# Substitutions in a minibinder against a Bacteroidota response regulator

The target was a response regulator receiver domain-containing protein from Bacteroidota.

Target sequence: MEKKIFLLADDDMDDRGMFCEALEIIDNNIVCHAVSDGRDALHALNSLNTKPLLIFLDINMPVMNGWQCLEKIKADDRYNDIPVIIISTSSHQREMDIARNMGALCYFTKPLHFDELTDVLRIIAGNIGPELPSALKYIESGVSKYVHTFPRDNY

Starting binder sequence: GMTRMVLFKYKGRPFIAQFDDDDDYADLSDDELLALAIERLMEEYGISEYPKDIKDIMFYELPN

Predicted structure:
Amino acid sequence: MEKKIFLLADDDMDDRGMFCEALEIIDNNIVCHAVSDGRDALHALNSLNTKPLLIFLDINMPVMNGWQCLEKIKADDRYNDIPVIIISTSSHQREMDIARNMGALCYFTKPLHFDELTDVLRIIAGNIGPELPSALKYIESGVSKYVHTFPRDNY
Amino acid sequence: GMTRMVLFKYKGRPFIAQFDDDDDYADLSDDELLALAIERLMEEYGISEYPKDIKDIMFYELPN
Repeated sequence: MEKKIFLLADDDMDDRGMFCEALEIIDNNIVCHAVSDGRDALHALNSLNTKPLLIFLDINMPVMNGWQCLEKIKADDRYNDIPVIIISTSSHQREMDIARNMGALCYFTKPLHFDELTDVLRIIAGNIGPELPSALKYIESGVSKYVHTFPRDNY
Repeated sequence: GMTRMVLFKYKGRPFIAQFDDDDDYADLSDDELLALAIERLMEEYGISEYPKDIKDIMFYELPN
């Protein structure tokens, strides 16, 4: 029996709670491992027996912010193949460009409502693996305004 | 304030250095910030010789 671990780093307790509650409703075989900063995210990667299938990183965190954490993950051969989704309260193009160039899979703007979060996470959780990038493009094209994928030829 | 950021790839891996606009960094050019970012890379990863494989250099400025 294979555990599905999603790692979440976000300094907001209510946002961590909402994220983990949504995942539990969607699939109770998903372990939501939530931490409050980037340093604790890196410690979790070193201490977990099973690698996370997906990492969500908030940008603004104390101790180690999301950019610093993303850099460390992508620099480490043990973990650089784990997809990382940057999460934020804003949709500024410069932050999306940084996320793309730092190797994030996509950029996720935090929804205001639980059902909007659940709609996105359900599709992500059902499409882990090689199909995830296509599923994210599908979400962006018609399911949610909160998912921003990185097109290769948009310039 | 503002945070100035230097992004680049080293041996295919991304690196980011962040510089808050305070007295230490306010008057530095992008090239001067790049030099500081490369020094941080060298310290963080224990690199003793000036790296030759710095690619895809980008500069950003974001509100903090």

All structures and binding outcomes here were predicted by computation, and none was measured.

## E44D/Y60L

Binder E44, on helix 1, formed a salt bridge with target K72, while Y60, on strand 3, lay against target D97 and I98 and hydrogen-bonded to N101. The E44D/Y60L form was predicted to grip the target less tightly, so the starting design remained the baseline. D44 kept the salt bridge, but L60 reached only I98, making the lost ring and hydroxyl the likelier cause.

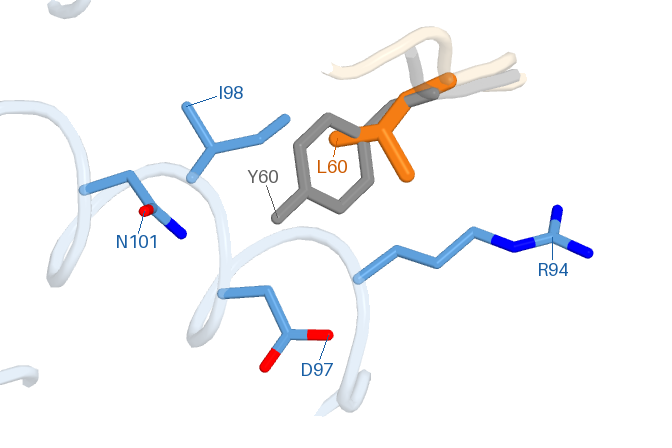
Y60L near target R94, D97, I98 and N101, with the old side chain gray, the new one orange and target residues blue. Dashes in these pictures mark polar contacts in a single prediction; the description keeps to bonds found in a majority of the models.

## F15Y/Q18E

On binder strand 2, F15 rested against target E71 and Q18 hydrogen-bonded to target N65. Following F15Y/Q18E, the binder was expected to bind more tightly, and it became the baseline. Both new residues kept the same partners, while binder I16 lost its backbone hydrogen bond to E71, so the contacts did not explain the gain.

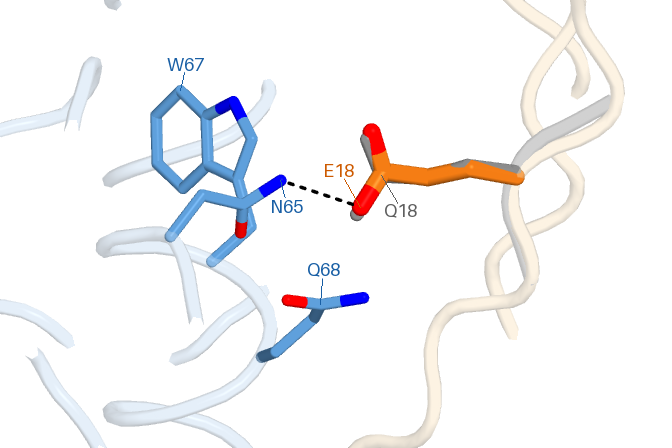
Q18E beside target N65, W67 and Q68.

## R13Q/P14Y/E18Y

Along the same strand, R13 touched target A75 and hydrogen-bonded to its backbone, P14 met target K74 and M102, and E18 bonded to target N65. This candidate was predicted to bind far less tightly than the baseline. It could not be placed reliably, leaving the cause open, though tyrosine may have been too bulky for the proline's site.

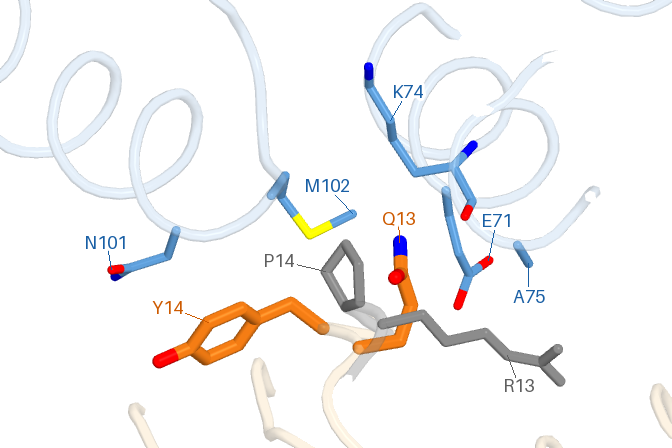
P14Y and R13Q with target K74, A75 and M102.

## R13L/L62F

Binder R13 bonded to the backbone of target A75, and L62, on strand 3, leaned on target R94 and I98. R13L/L62F appeared to impair modelled binding severely. F62 kept both partners, whereas L13 touched A75 without the hydrogen bond, and binder I16 lost contact with target E71. Leucine's side chain cannot donate a hydrogen bond, which plausibly contributed.

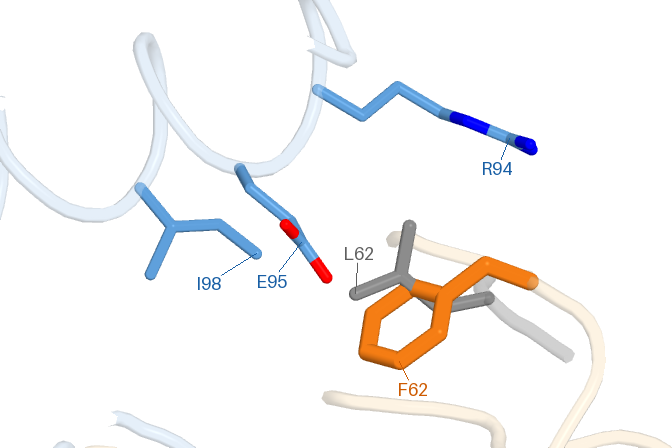
L62F against target R94, E95 and I98.

## Y15F/I16P/E44V

Consider Y15F/I16P/E44V, where Y15 had touched target E71, I16 had sat against target W67, E71 and M102, and E44 had paired with target K72. The combination hurt predicted binding. F15 and P16 retained their neighbours, and binder M5 gained packing against target W67 and I98, but V44 only grazed K72. Losing that salt bridge was a likely cost.

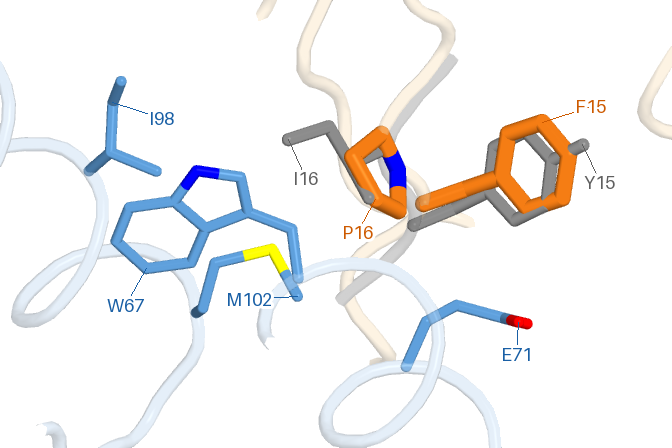
I16P and Y15F among target W67, E71, I98 and M102.

## R13K/Y15K

The R13K/Y15K candidate was built from the baseline, in which R13 engaged target A75 and Y15 target E71. It was computed to be neither clearly stronger nor weaker, and was not kept. K13 traded the hydrogen bond to A75 for a salt bridge with target D77. Binder I16 regained its backbone bond to E71, but binder Y45 lost its contacts with E71 and A75, so gains and losses may have cancelled.

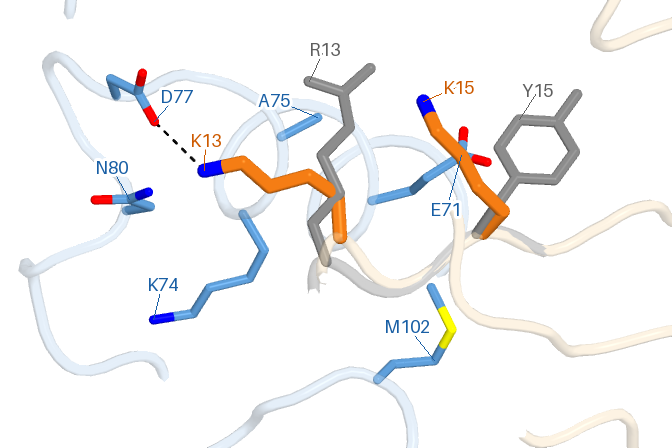
R13K and Y15K near target E71, A75 and D77.

## L7I/E44D/Y60H

L7, on binder strand 1, nestled against target I98 and M102, E44 paired with target K72, and Y60 spanned target D97, I98 and N101. The L7I/E44D/Y60H form was predicted to hold the target far less tightly. No dependable pose emerged to explain this, although the earlier change at both 44 and 60 had also fared poorly.

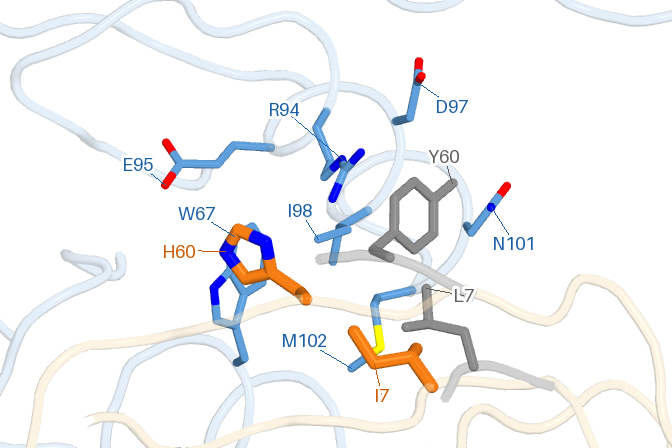
Y60H and L7I with target D97, I98, N101 and M102.

## R13F/E44S

Binder R13 supplied a hydrogen bond to target A75, and E44 a salt bridge to target K72. After R13F/E44S, the binder was expected to bind less tightly. F13 still touched A75 and S44 scarcely reached K72, while binder I16 exchanged packing against target E71 for a backbone bond. Removing both original polar interactions probably outweighed that new bond.

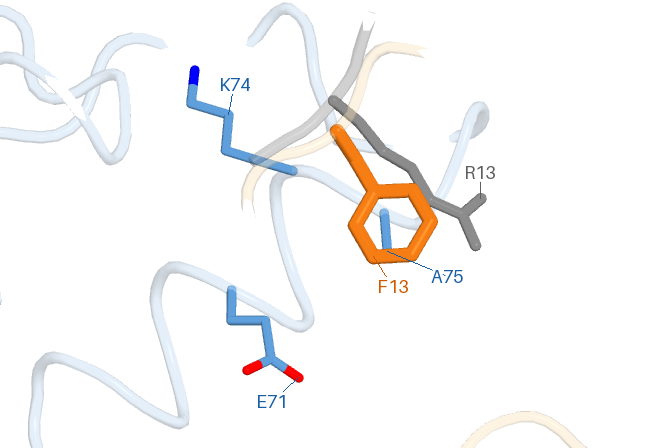
R13F beside target E71, K74 and A75.

## R13L/I16T/M58W

Binder R13 met target A75, I16 covered target W67, E71 and M102, and M58, on strand 3, touched target N101. The candidate was predicted to bind much more weakly than the baseline. Its placement was too uncertain to interpret, but a polar threonine would plausibly suit the greasy W67 and M102 surface poorly.

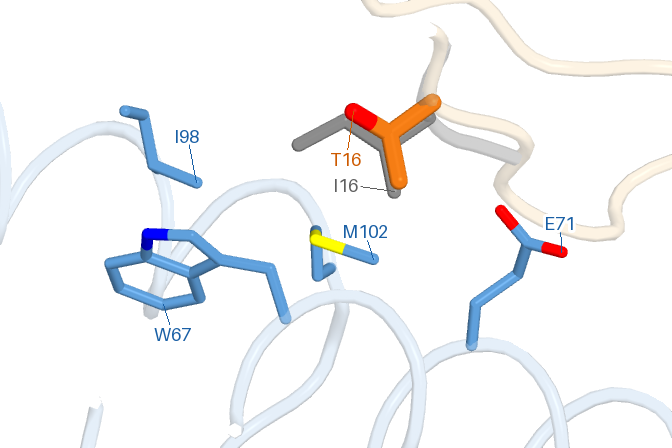
I16T among target W67, E71, I98 and M102.

## M5I/R13K/S29T

M5, on binder strand 1, brushed target W67 and I98, R13 bonded to target A75, and loop residue S29 made no lasting contact. M5I/R13K/S29T appeared to improve computed binding and became the baseline.

K13 both kept the backbone bond to A75 and formed a salt bridge with target D77, while I5 hardly touched I98 and T29 stayed unengaged. Binder Y15 gained packing against A75, binder E44 settled against target K72, and binder I16 recovered its backbone bond to target E71. Lysine seemed the likeliest contributor, though it had brought no net gain alongside Y15K.

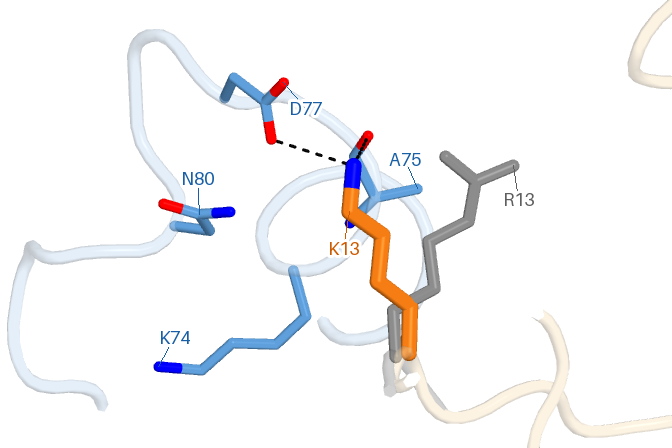
R13K with target K74, A75, D77 and N80.

## K13L/I16L

Take K13L/I16L, where K13 had linked target A75 and D77, and I16 had contacted target W67, E71 and M102. It hurt predicted binding badly. L13 kept only nonpolar contact with A75, L16 lost both packing and backbone bonding to E71, and binder P14, Y15 and E44 also shed contacts. Strand 2 probably sat less well without its polar attachments.

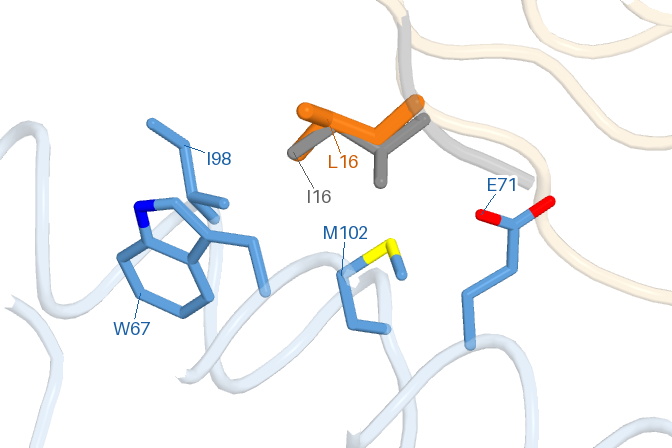
I16L against target W67, E71, I98 and M102.

## I16M/E61P

This candidate came from a baseline in which I16 lay against target W67, E71 and M102, and the backbone of E61, on strand 3, hydrogen-bonded to target R94. It was by far the weaker binder in the prediction. M16 lost only its packing against E71, but P61 disengaged, binder M58 and Y60 lost target N101, and Y60 also left target D97. Proline, which lacks a backbone NH, may have unsettled strand 3, despite a new backbone bond from binder T3 to R94.

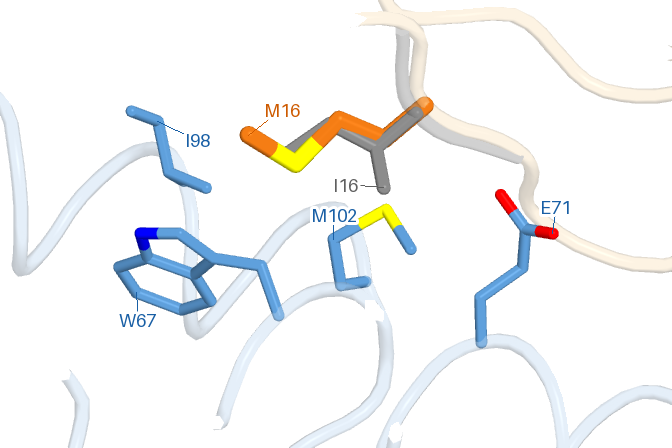
I16M near target W67, E71, I98 and M102.

## I5F/L7Y/Y60I

Binder I5 skimmed target I98, L7 contacted target I98 and M102, and Y60 engaged target D97, I98 and N101. The I5F/L7Y/Y60I form was modelled as gripping far less tightly. F5 reached target W67 and I98, and Y7 bonded to the N101 backbone, but I60 gave up D97 and N101, and binder I16 lost W67. The new rings may have crowded the centre while tyrosine's contacts at 60 went missing.

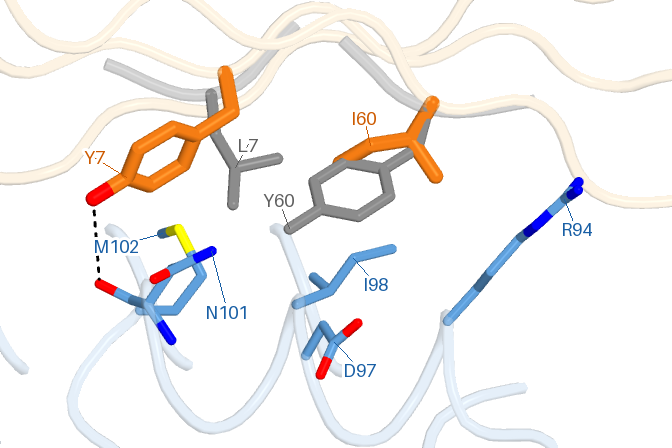
Y60I and L7Y with target R94, D97, I98, N101 and M102.

## K13N/P14K

Binder K13 held target A75 and D77, and P14 rested on target K74 and M102. Following K13N/P14K, the binder was expected to bind far less tightly. N13 lost both the hydrogen bond and the salt bridge, while K14 left K74 and bonded to the backbone of target N101. Binder Y15 and Y45 also lost A75, suggesting that this edge had loosened.

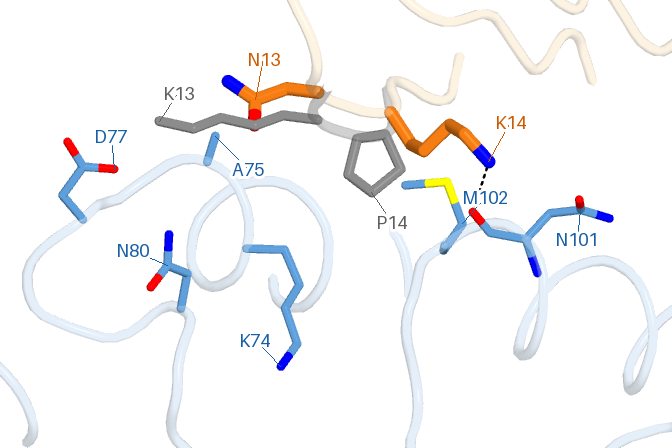
P14K and K13N beside target K74, A75, D77, N101 and M102.

## L7V/D24G/M58L

Binder L7 touched target I98 and M102, M58 touched target N101, and loop residue D24 had no persistent target partner. The L7V/D24G/M58L candidate was predicted to bind more tightly than the baseline, and replaced it. V7 kept only M102, binder I5 now sat against I98, and L58 retained N101. The smaller valine may have let strand 1 settle, but its effect could not be separated from the others.

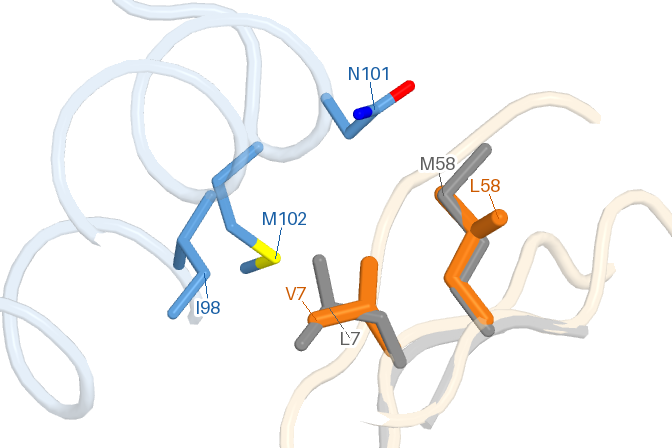
L7V and M58L against target I98, N101 and M102.

## K13Q/I16V/E61W

Binder K13 engaged target A75 and D77, I16 met target W67 and M102 with a backbone bond to E71, and the E61 backbone bonded to target R94. K13Q/I16V/E61W appeared to impair predicted binding greatly. Without a trustworthy pose, the missing charge at 13 and reduced bulk at 16 remained only possible reasons.

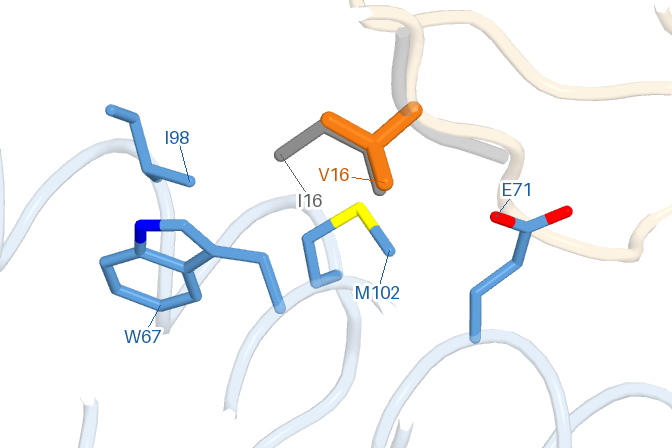
I16V among target W67, E71, I98 and M102.

## I16E/E44P/L62Y

Consider I16E/E44P/L62Y, where I16 had covered target W67 and M102, E44 had paired with target K72, and L62 had leaned on target R94. It hurt computed binding severely, and no reliable complex emerged. A charge facing a hydrophobic patch and a proline in helix 1 were both plausible causes.

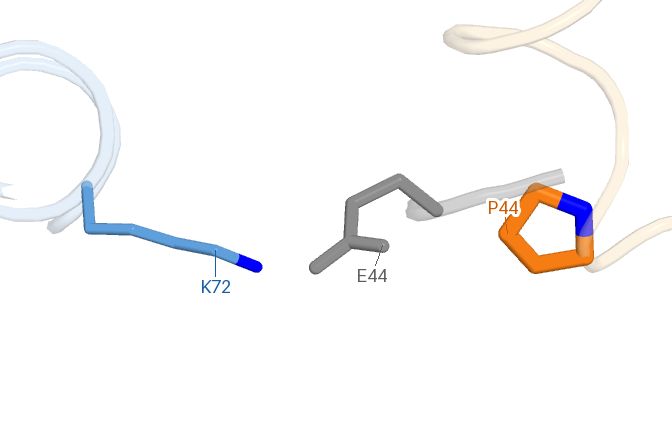
E44P near target K72, with the variant superimposed on the earlier design's pose.

## V7E/E44A

The V7E/E44A candidate was built from the baseline, where V7 touched target M102 and E44 formed the salt bridge with target K72. It was predicted to be much the weaker binder. Its position on the target was uncertain, but putting a carboxylate at a nonpolar contact while deleting an ion pair could account for the drop.

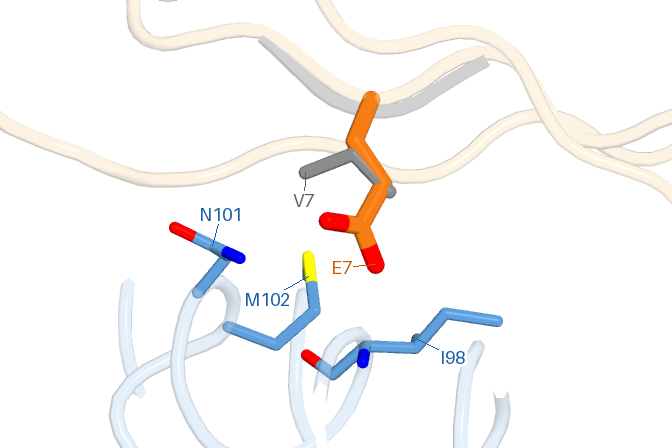
V7E near target I98, N101 and M102, with the variant superimposed on the earlier design's pose.

## M5I/L7V/R13K/F15Y/Q18E/D24G/S29T/M58L

The best design combined F15Y/Q18E, M5I/R13K/S29T and L7V/D24G/M58L. It was predicted to bind far better than the starting design, with a confidently modelled interface.

Final binder sequence: GMTRIVVFKYKGKPYIAEFDDDDGYADLTDDELLALAIERLMEEYGISEYPKDIKDILFYELPN

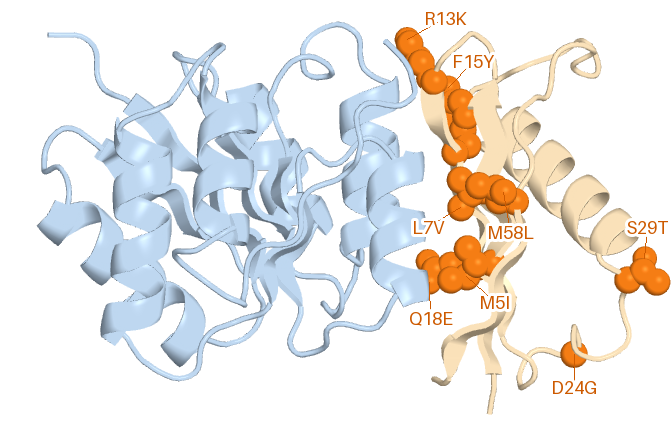
The final complex, with the target pale blue, the binder pale orange and side chains that differ from the start as orange spheres.

Because substitutions always came in groups, preferences at single positions remained inferences. At the centre, the predictions favored modest aliphatic side chains, with binder I5, V7 and I16 covering target I98, M102 and W67. Every candidate that replaced I16 fared worse, even with leucine or valine.

Around that centre, they favored a long, positive side chain at binder position 13 for target A75 and D77, glutamate at 44 for target K72, and tyrosine at 60 for target D97, I98 and N101. Support came from binder P14 against target K74 and M102, Y15 and Y45 against target E71 and A75, and E18 at target N65. On strand 3, L58 met target N101, while L62 and the E61 backbone held target R94.

The predictions disfavored candidates that removed the charge at 13, replaced E44 or Y60, placed acids or large rings in the hydrophobic centre, or introduced prolines into the contacting strands and helix.